Side-chain swaps in a nanobody against a Maricaulis toxin

The target was a RelE/ParE family toxin of a type II toxin-antitoxin system from Maricaulis, or possibly one domain of it.

Target sequence: MSRPLVQQKAADADLLAAVDYYVLEAGEPVALRFVEAFGAACNHIAEWPETGSSRFGADLGLPGLRHWRIEGFPYAVFYIAHADQIDIWRVLHLGSDIPAWMIDP

Starting nanobody, numbered sequentially along the chain: QVQLQESGGGLVQPGGSLRLSCAASGSIFTFLIMGWYRQAPGKQRELVAAITSGGSPLYADSVKGRFTISRDNAKNTVYLQMNSLKPEDTAVYYCTALGSEYLRQYWGQGTQVTVSS

Predicted complex (target, then binder):
């Protein structure tokens, strides 16, 4: 039984900015594939929340923080799975300064 | 429960136009992304258009210039204006929405579009 995904306002903004980025950089068809891949990542997280990498959690003092890569793109969905819900915290480019983005909401 | 209801499909001649509508009910939130998939017989479902809550439209190359997506956030409704229709546009068209609350894709039941002389 999957838990609800609760998306933070910062994650909403991250997603829309990434879509705009791909429209400008690579064109609408690539941005469309990004949207599709993002949806697939969220479906995976909802079903298999324990499979995400916990690489950044210790470095940031955020126990339980995991991420799952958006397939085909250098972005990942950052989340924390609680007993009754899964919090989607951010959608970040993996080449970015992940600690800086996570600390400065 | 969230339900997506498509309308506007039908039979049309090549070069003709149709306008699809999809209204979401059972939701009080604005979807971040709404869009349209299509699936022709024997083919995989393909995403042909999407539009963000801010109004930024996205199109597959196969429909760009012929299809126009729009949305009315107050009504939780997305529209697809299909012009210059070709036989290869024949498919079942599915409305889809990605909500911020549960971040899962919701699907409509589909509406048949047939382009034939």
């Amino acid at each position: 039984m999957s838990r609800p995904l609760v998306q933070q306002k910062a994650a909403d903004a991250d997603l829309l900015a990434a879509v705009d980025y791909y429209v400008l950089e690579a064109g609408e068809p690539v941005a469309l594939r990004f949207v599709e891949a993002f949806g697939a990542a969220c479906n995976h997280i909802a079903e298999w929340p324990e499979t995400g990498s916990s690489r950044f959690g210790a470095d940031l003092g955020l126990p339980g923080l995991r991420h799952w890569r958006i397939e085909g793109f250098p972005y990942a969905v950052f989340y924390i799975a609680h007993a009754d819900q899964i919090d989607i915290w951010r959608v970040l480019h993996l080449g970015s300064d992940i600690p800086a983005w996570m600390i400065d909401p | 429960q969230v339900q997506l209801q498509e309308s506007g499909g039908g039979l049309v001649q090549p070069g003709g136009s149709l306008r699809l509508s999809c209204a979401a009910s059972g939701s009080i939130f604005t979807f971040l992304i709404m869009g349209w998939y299509r699936q022709a017989p024997g083919k995989q479902r393909e995403l042909v258009a999407a539009i963000t809550s801010g109004g930024s439209p996205l199109y597959a190359d196969s429909v760009k210039g012929r299809f126009t997506i729009s949305r009315d956030n107050a009504k939780n409704t997305v529209y697809l204006q299909m012009n210059s229709l070709k036989p290869e546009d024949t498919a079942v068209y599915y409305c889809t929405a990605l909500g911020s609350e549960y971040l899962r894709q919701y699907w409509g039941q589909g509406t048949q579009v047939t382009v034939s002389s």

Every structure here was computed, and every statement about binding is a prediction drawn from a modeled interface, not a measurement.

Design 1. The swap S100R replaced a small polar residue in the binder's CDR3 with a long, positively charged one. The parent, at this point the starting nanobody, had no reliable placement on the target, so S100 had no known partner. As for the outcome, the binder ended up with worse predicted binding. It could not be placed reliably either, leaving no contacts to explain the decline.

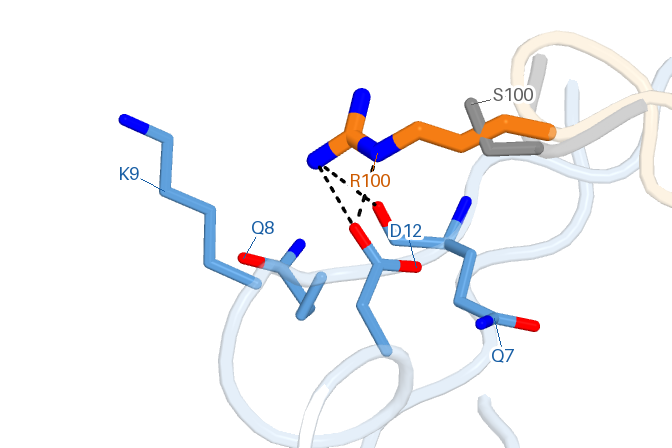
The binder's S100R near target Q7, Q8, K9 and D12, with the old side chain in gray, the new one in orange and target residues in blue. Here and below, any dashes link polar atoms that lie close in one sampled model; the text follows the consensus of the predictions, so the two can differ.

Design 2. I33L moved the branch point of a hydrophobic CDR1 side chain, and R104N removed a positive charge from CDR3. Neither old residue had contacts that could be trusted. Following these swaps, the binder was predicted to bind the target more weakly. Its position remained uncertain, and the loss could not be assigned to either change.

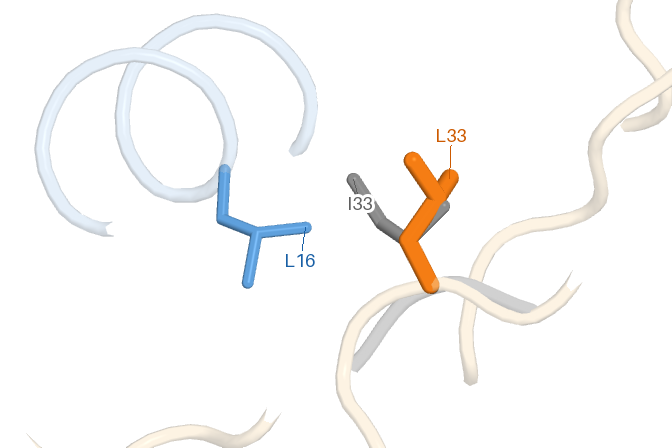
The binder's I33L near target L16, with the two designs superimposed.

Design 3. T52S trimmed a methyl group from CDR2, while S100N and Y102L put an amide and an aliphatic side chain into CDR3. What the old residues touched was unknown. When these three were introduced, the computed verdict for binding was impairment. Again no dependable complex emerged to suggest a reason, and the parent stayed.

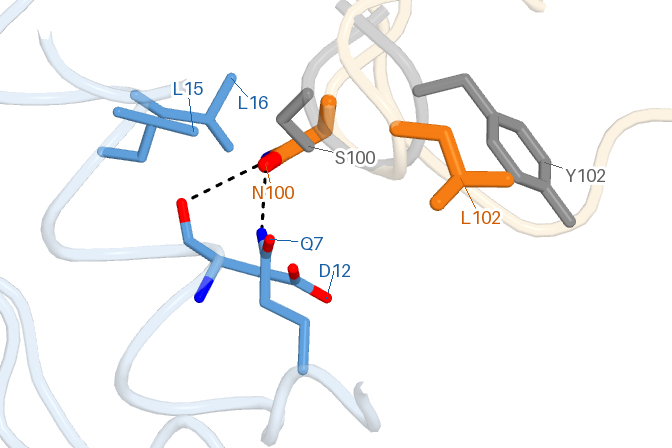
The binder's S100N and Y102L near target Q7, D12, L15 and L16, with the two designs superimposed.

Design 4. S56Y in CDR2 and S100Y in CDR3 turned two serines, neither with an established partner, into tyrosines. With both included, the binder was expected to underperform the parent. Tyrosine is common in antibody interfaces because it can both pack and hydrogen bond, but these two rings did not give the nanobody a definite place on the target.

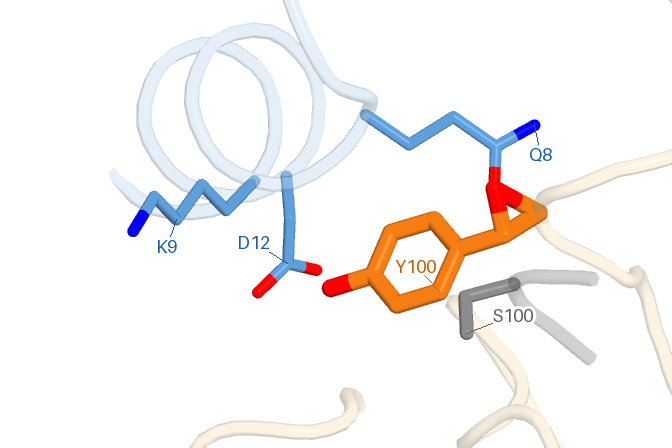
The binder's S100Y near target Q8, K9 and D12.

Design 5. A50F added an aromatic ring at the start of CDR2, and Q105R added a positive charge to CDR3. The contacts of both old residues were undefined. The model's output for this pair was impaired binding to the target. The complex was still too uncertain to interpret, so the starting sequence remained the parent.

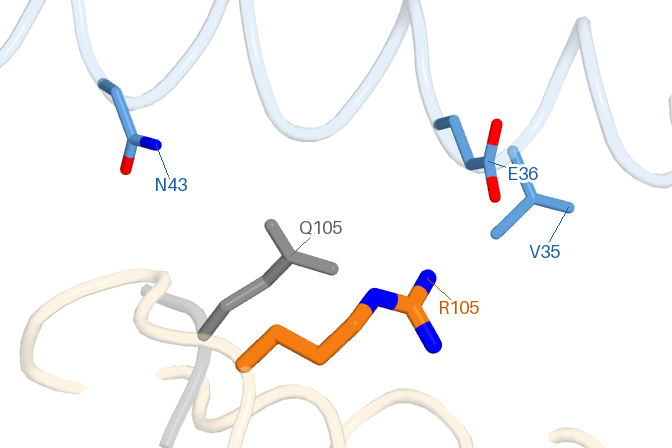
The binder's Q105R near target V35, E36 and N43.

Design 6. Y59H exchanged a CDR2 tyrosine, whose partners were likewise unknown, for a smaller ring with two nitrogens. Once this swap was made, the predicted interaction was greatly strengthened, and the nanobody took up a well-defined position. H59 formed two hydrogen bonds with target E28, one involving backbone. Histidine can donate a hydrogen bond to a carboxylate, and its shorter reach probably suited this helical glutamate better than tyrosine's did. This design became the parent.

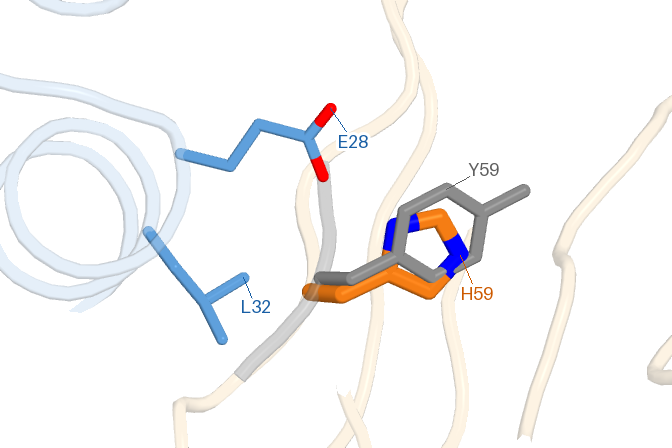
The binder's Y59H with target E28 and L32.

Design 7. I33R in CDR1 was paired with Y102L in CDR3. In the parent, I33 rested against V35 on a target helix, and Y102 lay against P4 and V6 near the target's N-terminus. As for these swaps, the binder ended up with far worse predicted binding, and its placement became unreliable. Forcing a charged arginine against a hydrophobic valine was a plausible cause, although this design alone could not separate the two changes.

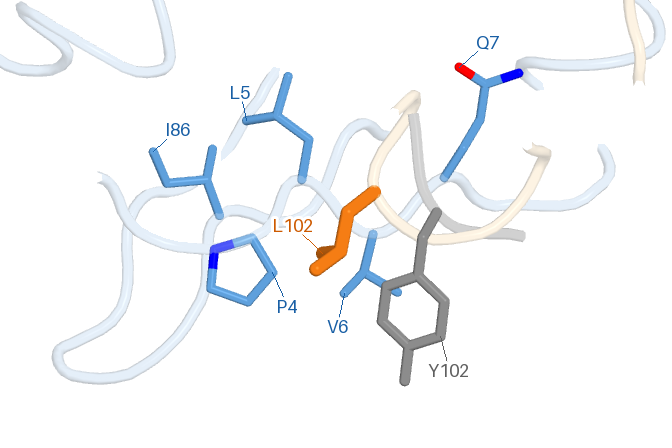
The binder's Y102L near target P4, L5, V6, Q7 and I86, with the two designs superimposed.

Design 8. F29S, G54R and E101G changed one residue in each CDR. F29 and G54 had no lasting contact with the target, and E101 only grazed the target strand at L5, V6 and Q7. Following these swaps, the binder was predicted to bind more strongly. S29 still made no consistent contact, but R54 lay against target L16 and formed a salt bridge with target D20. Arginine suits such a spot because its hydrocarbon stem can cover a leucine while its charged tip reaches an acid. G101 made a backbone-to-backbone hydrogen bond with target Q7, perhaps because losing the side chain let the loop approach the strand. Either site could have supplied the gain, and all three swaps were carried forward.

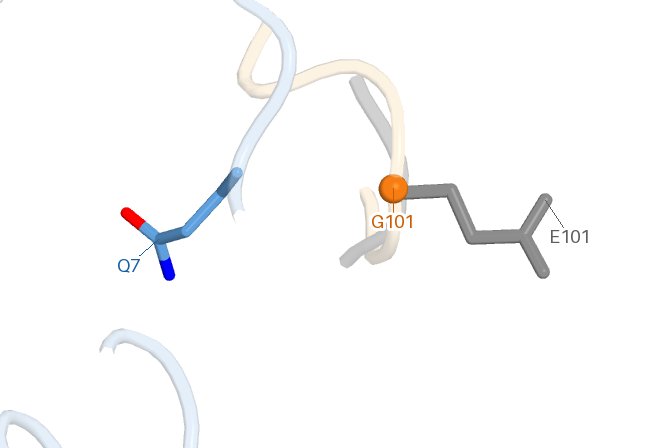
The binder's E101G with target Q7.

Design 9. L32M in CDR1 came with G101I and Y102R in CDR3. The binder's L32 had packed against target D12, G101 had bonded to the backbone of target Q7, and Y102 had covered target P4 and V6. When the three were introduced, the computed verdict was impairment. M32 kept D12 and also reached target L15, but I101 and R102 merely brushed the target's N-terminal stretch. The backbone bond to Q7 disappeared, as did another between binder L103 and target L5. Like the earlier glutamate, isoleucine at 101 failed to pair with Q7, suggesting that this position had little room for a side chain.

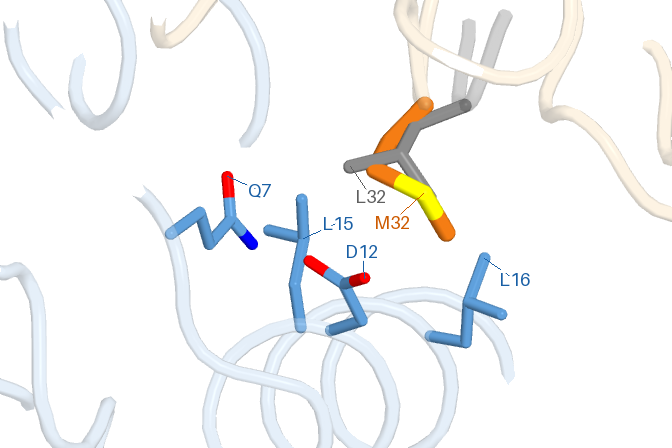
The binder's L32M with target Q7, D12, L15 and L16.

Design 10. The swaps were L32P in CDR1 and S53L and P57V in CDR2. Binder L32 had leaned on target D12, while S53 and P57 had only skimmed target L16 and E28, respectively. With these included, the binder was expected to underperform the parent. P32 touched target D12 and L16, binder I33 gained target L15, and the new CDR2 residues stayed marginal. Elsewhere, the framework residue Y37 lost its hydrogen bond to target E36, and Y102 came away from target P4 and V6. The binder may have shifted slightly, trading useful distant contacts for local packing.

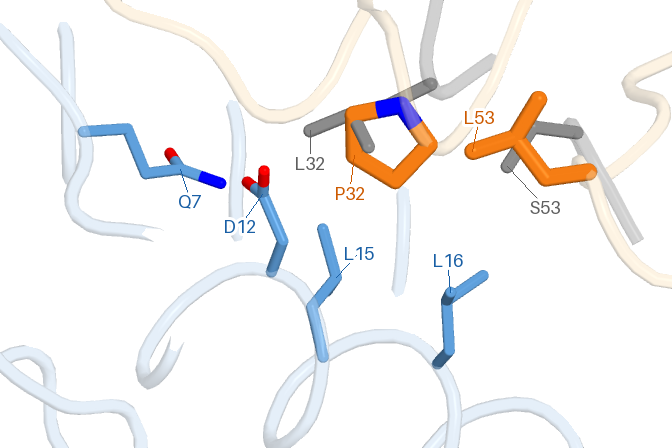
The binder's L32P and S53L with target Q7, D12, L15 and L16.

Design 11. L32Y, L58R and S100G altered CDR1, CDR2 and CDR3 in turn. Binder L32 had packed against target D12, L58 had sat on a hydrophobic patch formed by target V19, A31 and L32, and S100 had hydrogen bonded to D12. The model's output was severely impaired binding, with no trustworthy complex left. Burying a charge at 58 was a likely problem, but the larger ring at 32 or the missing hydroxyl at 100 could also have contributed.

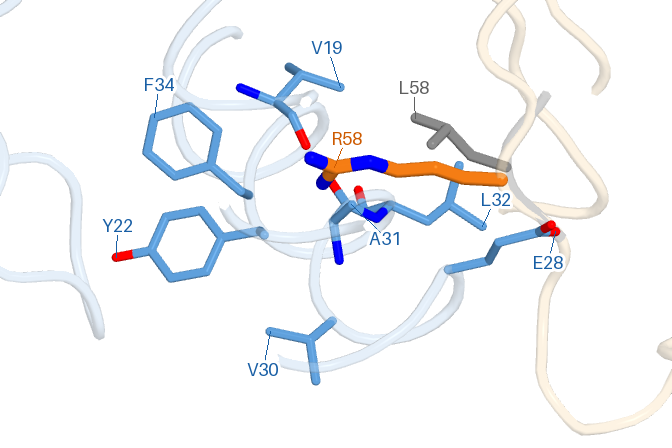
The binder's L58R near target V19, A31, L32 and neighboring residues, with the two designs superimposed.

Design 12. G99S and Y102L both fell in CDR3. G99 had made no persistent contact, while Y102 had packed against target P4 and V6. Once these swaps were made, the predicted interaction was strengthened. S99 stayed clear of the target, L102 only lightly touched target P4 and L5, and binder S100 lost its hydrogen bond to target D12. The contacts therefore did not explain the gain, though serine may have steadied the loop by replacing a flexible glycine. Tolerance of Y102L here pointed toward I33R as the trouble in design 7, albeit in a different parent. Both swaps were kept.

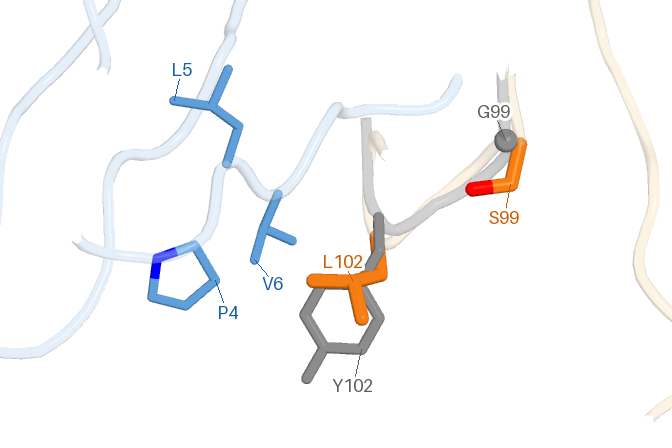
The binder's Y102L and G99S with target P4, L5 and V6.

Design 13. I33W in CDR1 was combined with L103H in CDR3. I33 had touched target V35. L103 had paired its backbone with target L5 and nestled among target L5, Q7, F38 and C42. As for this pair, the binder ended up with worse predicted binding. W33 reached F38 as well as V35, and H103 kept the backbone bond and most of the packing while hydrogen bonding to Q7. However, binder T52 lost contact with target V19. The bulky tryptophan may have nudged CDR2 away, or the polar histidine may have suited a largely hydrophobic site less well than leucine.

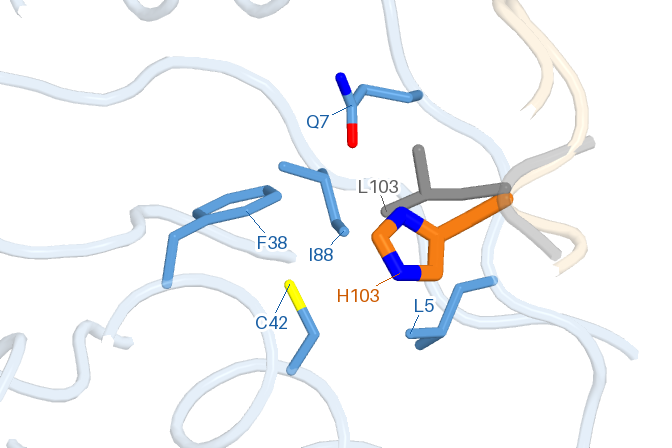
The binder's L103H with target L5, Q7, F38, C42 and I88.

Design 14. H59Y restored the original CDR2 tyrosine in place of the histidine that made two hydrogen bonds with target E28. Following this swap, the binder was predicted to bind more weakly. Y59 simply packed against E28, and a new salt bridge from the binder's K64 to that glutamate did not make up the difference. Together with design 6, this supported the idea that histidine's hydrogen bonds mattered. The complex stayed well defined this time, perhaps held by the swaps acquired since then.

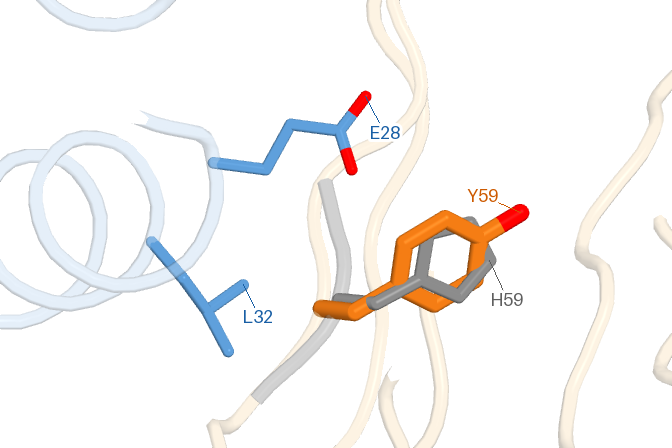
The binder's H59Y with target E28 and L32.

Design 15. R54L and L58Y in CDR2 came with S100N in CDR3. R54 had covered target L16 and formed the salt bridge with target D20, L58 had occupied the patch of target V19, A31 and L32, and S100 had only grazed target D12. When these were introduced, the computed verdict was a large impairment, and the binder sat differently on the target. L54 packed against L16 and D20 but could not form a salt bridge. Y58 left the patch for target G27, and N100 remained marginal. Losing two CDR2 anchors together probably drove the rearrangement, though their shares could not be separated.

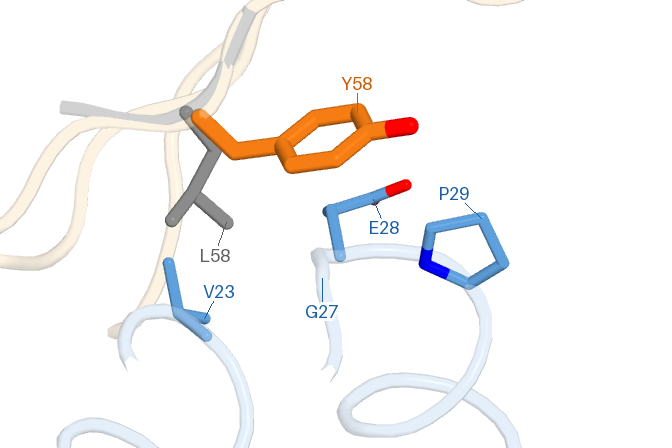
The binder's L58Y near target V23, G27, E28 and P29, with the two designs superimposed.

Design 16. T52V replaced a hydroxyl with a methyl group on a CDR2 residue that packed against target L16 and V19. With this swap included, the binder was expected to fall far short of the parent. V52 only brushed target L16, V19 and V35. Binder R54 lost both its packing and its salt bridge, and binder L32 came away from target D12. Valine and threonine are almost the same shape, so the hydroxyl may have been holding the loop in position, even though it made no hydrogen bond to the target.

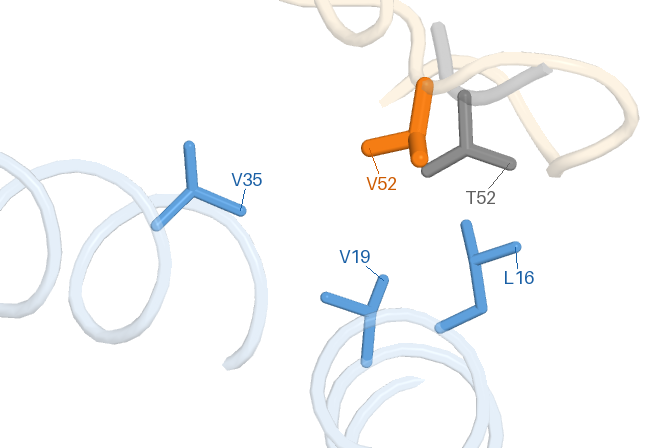
The binder's T52V with target L16, V19 and V35.

The best overall was design 12, which carried F29S, G54R, Y59H, G99S, E101G and Y102L. It had a confidently modeled interface and far better predicted binding than the starting nanobody.

Final sequence: QVQLQESGGGLVQPGGSLRLSCAASGSISTFLIMGWYRQAPGKQRELVAAITSRGSPLHADSVKGRFTISRDNAKNTVYLQMNSLKPEDTAVYYCTALSSGLLRQYWGQGTQVTVSS

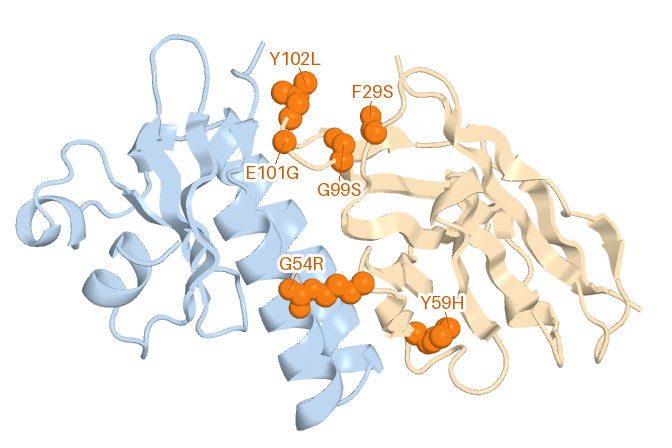
The whole final complex, with the target in pale blue, the binder in pale orange and the side chains that differ from the start as orange spheres.

Against this target, the predictions favored a binder that covered hydrophobic helical surfaces and hydrogen bonded to the acids around them. Single swaps gave the clearest evidence, supporting histidine at binder position 59 for target E28 and threonine at 52 beside target L16 and V19. Evidence from combined swaps favored arginine at 54 for target D20, to which binder S56 also hydrogen bonded. It also favored medium-sized aliphatic residues: leucine at 58 on target V19, A31 and L32, isoleucine at 33 on target V35, and leucine at 32 against target D12.

In CDR3, the predictions favored backbone pairing with the target's N-terminal strand, through glycine at 101 to Q7 and leucine at 103 to L5, with that leucine also packing against target F38 and C42. The framework contributed through residues that were never varied, with Y37 bonding to target E36, L47 packing on target L32 and E36, and D61 resting on target P29.

The modeled results argued against tyrosine at 59 and valine at 52 and, less certainly, against charged or aromatic residues at 33 and 58, a bulky side chain at 101 and removal of the charge at 54. Extra local contacts were not favored when they came at the expense of these anchors.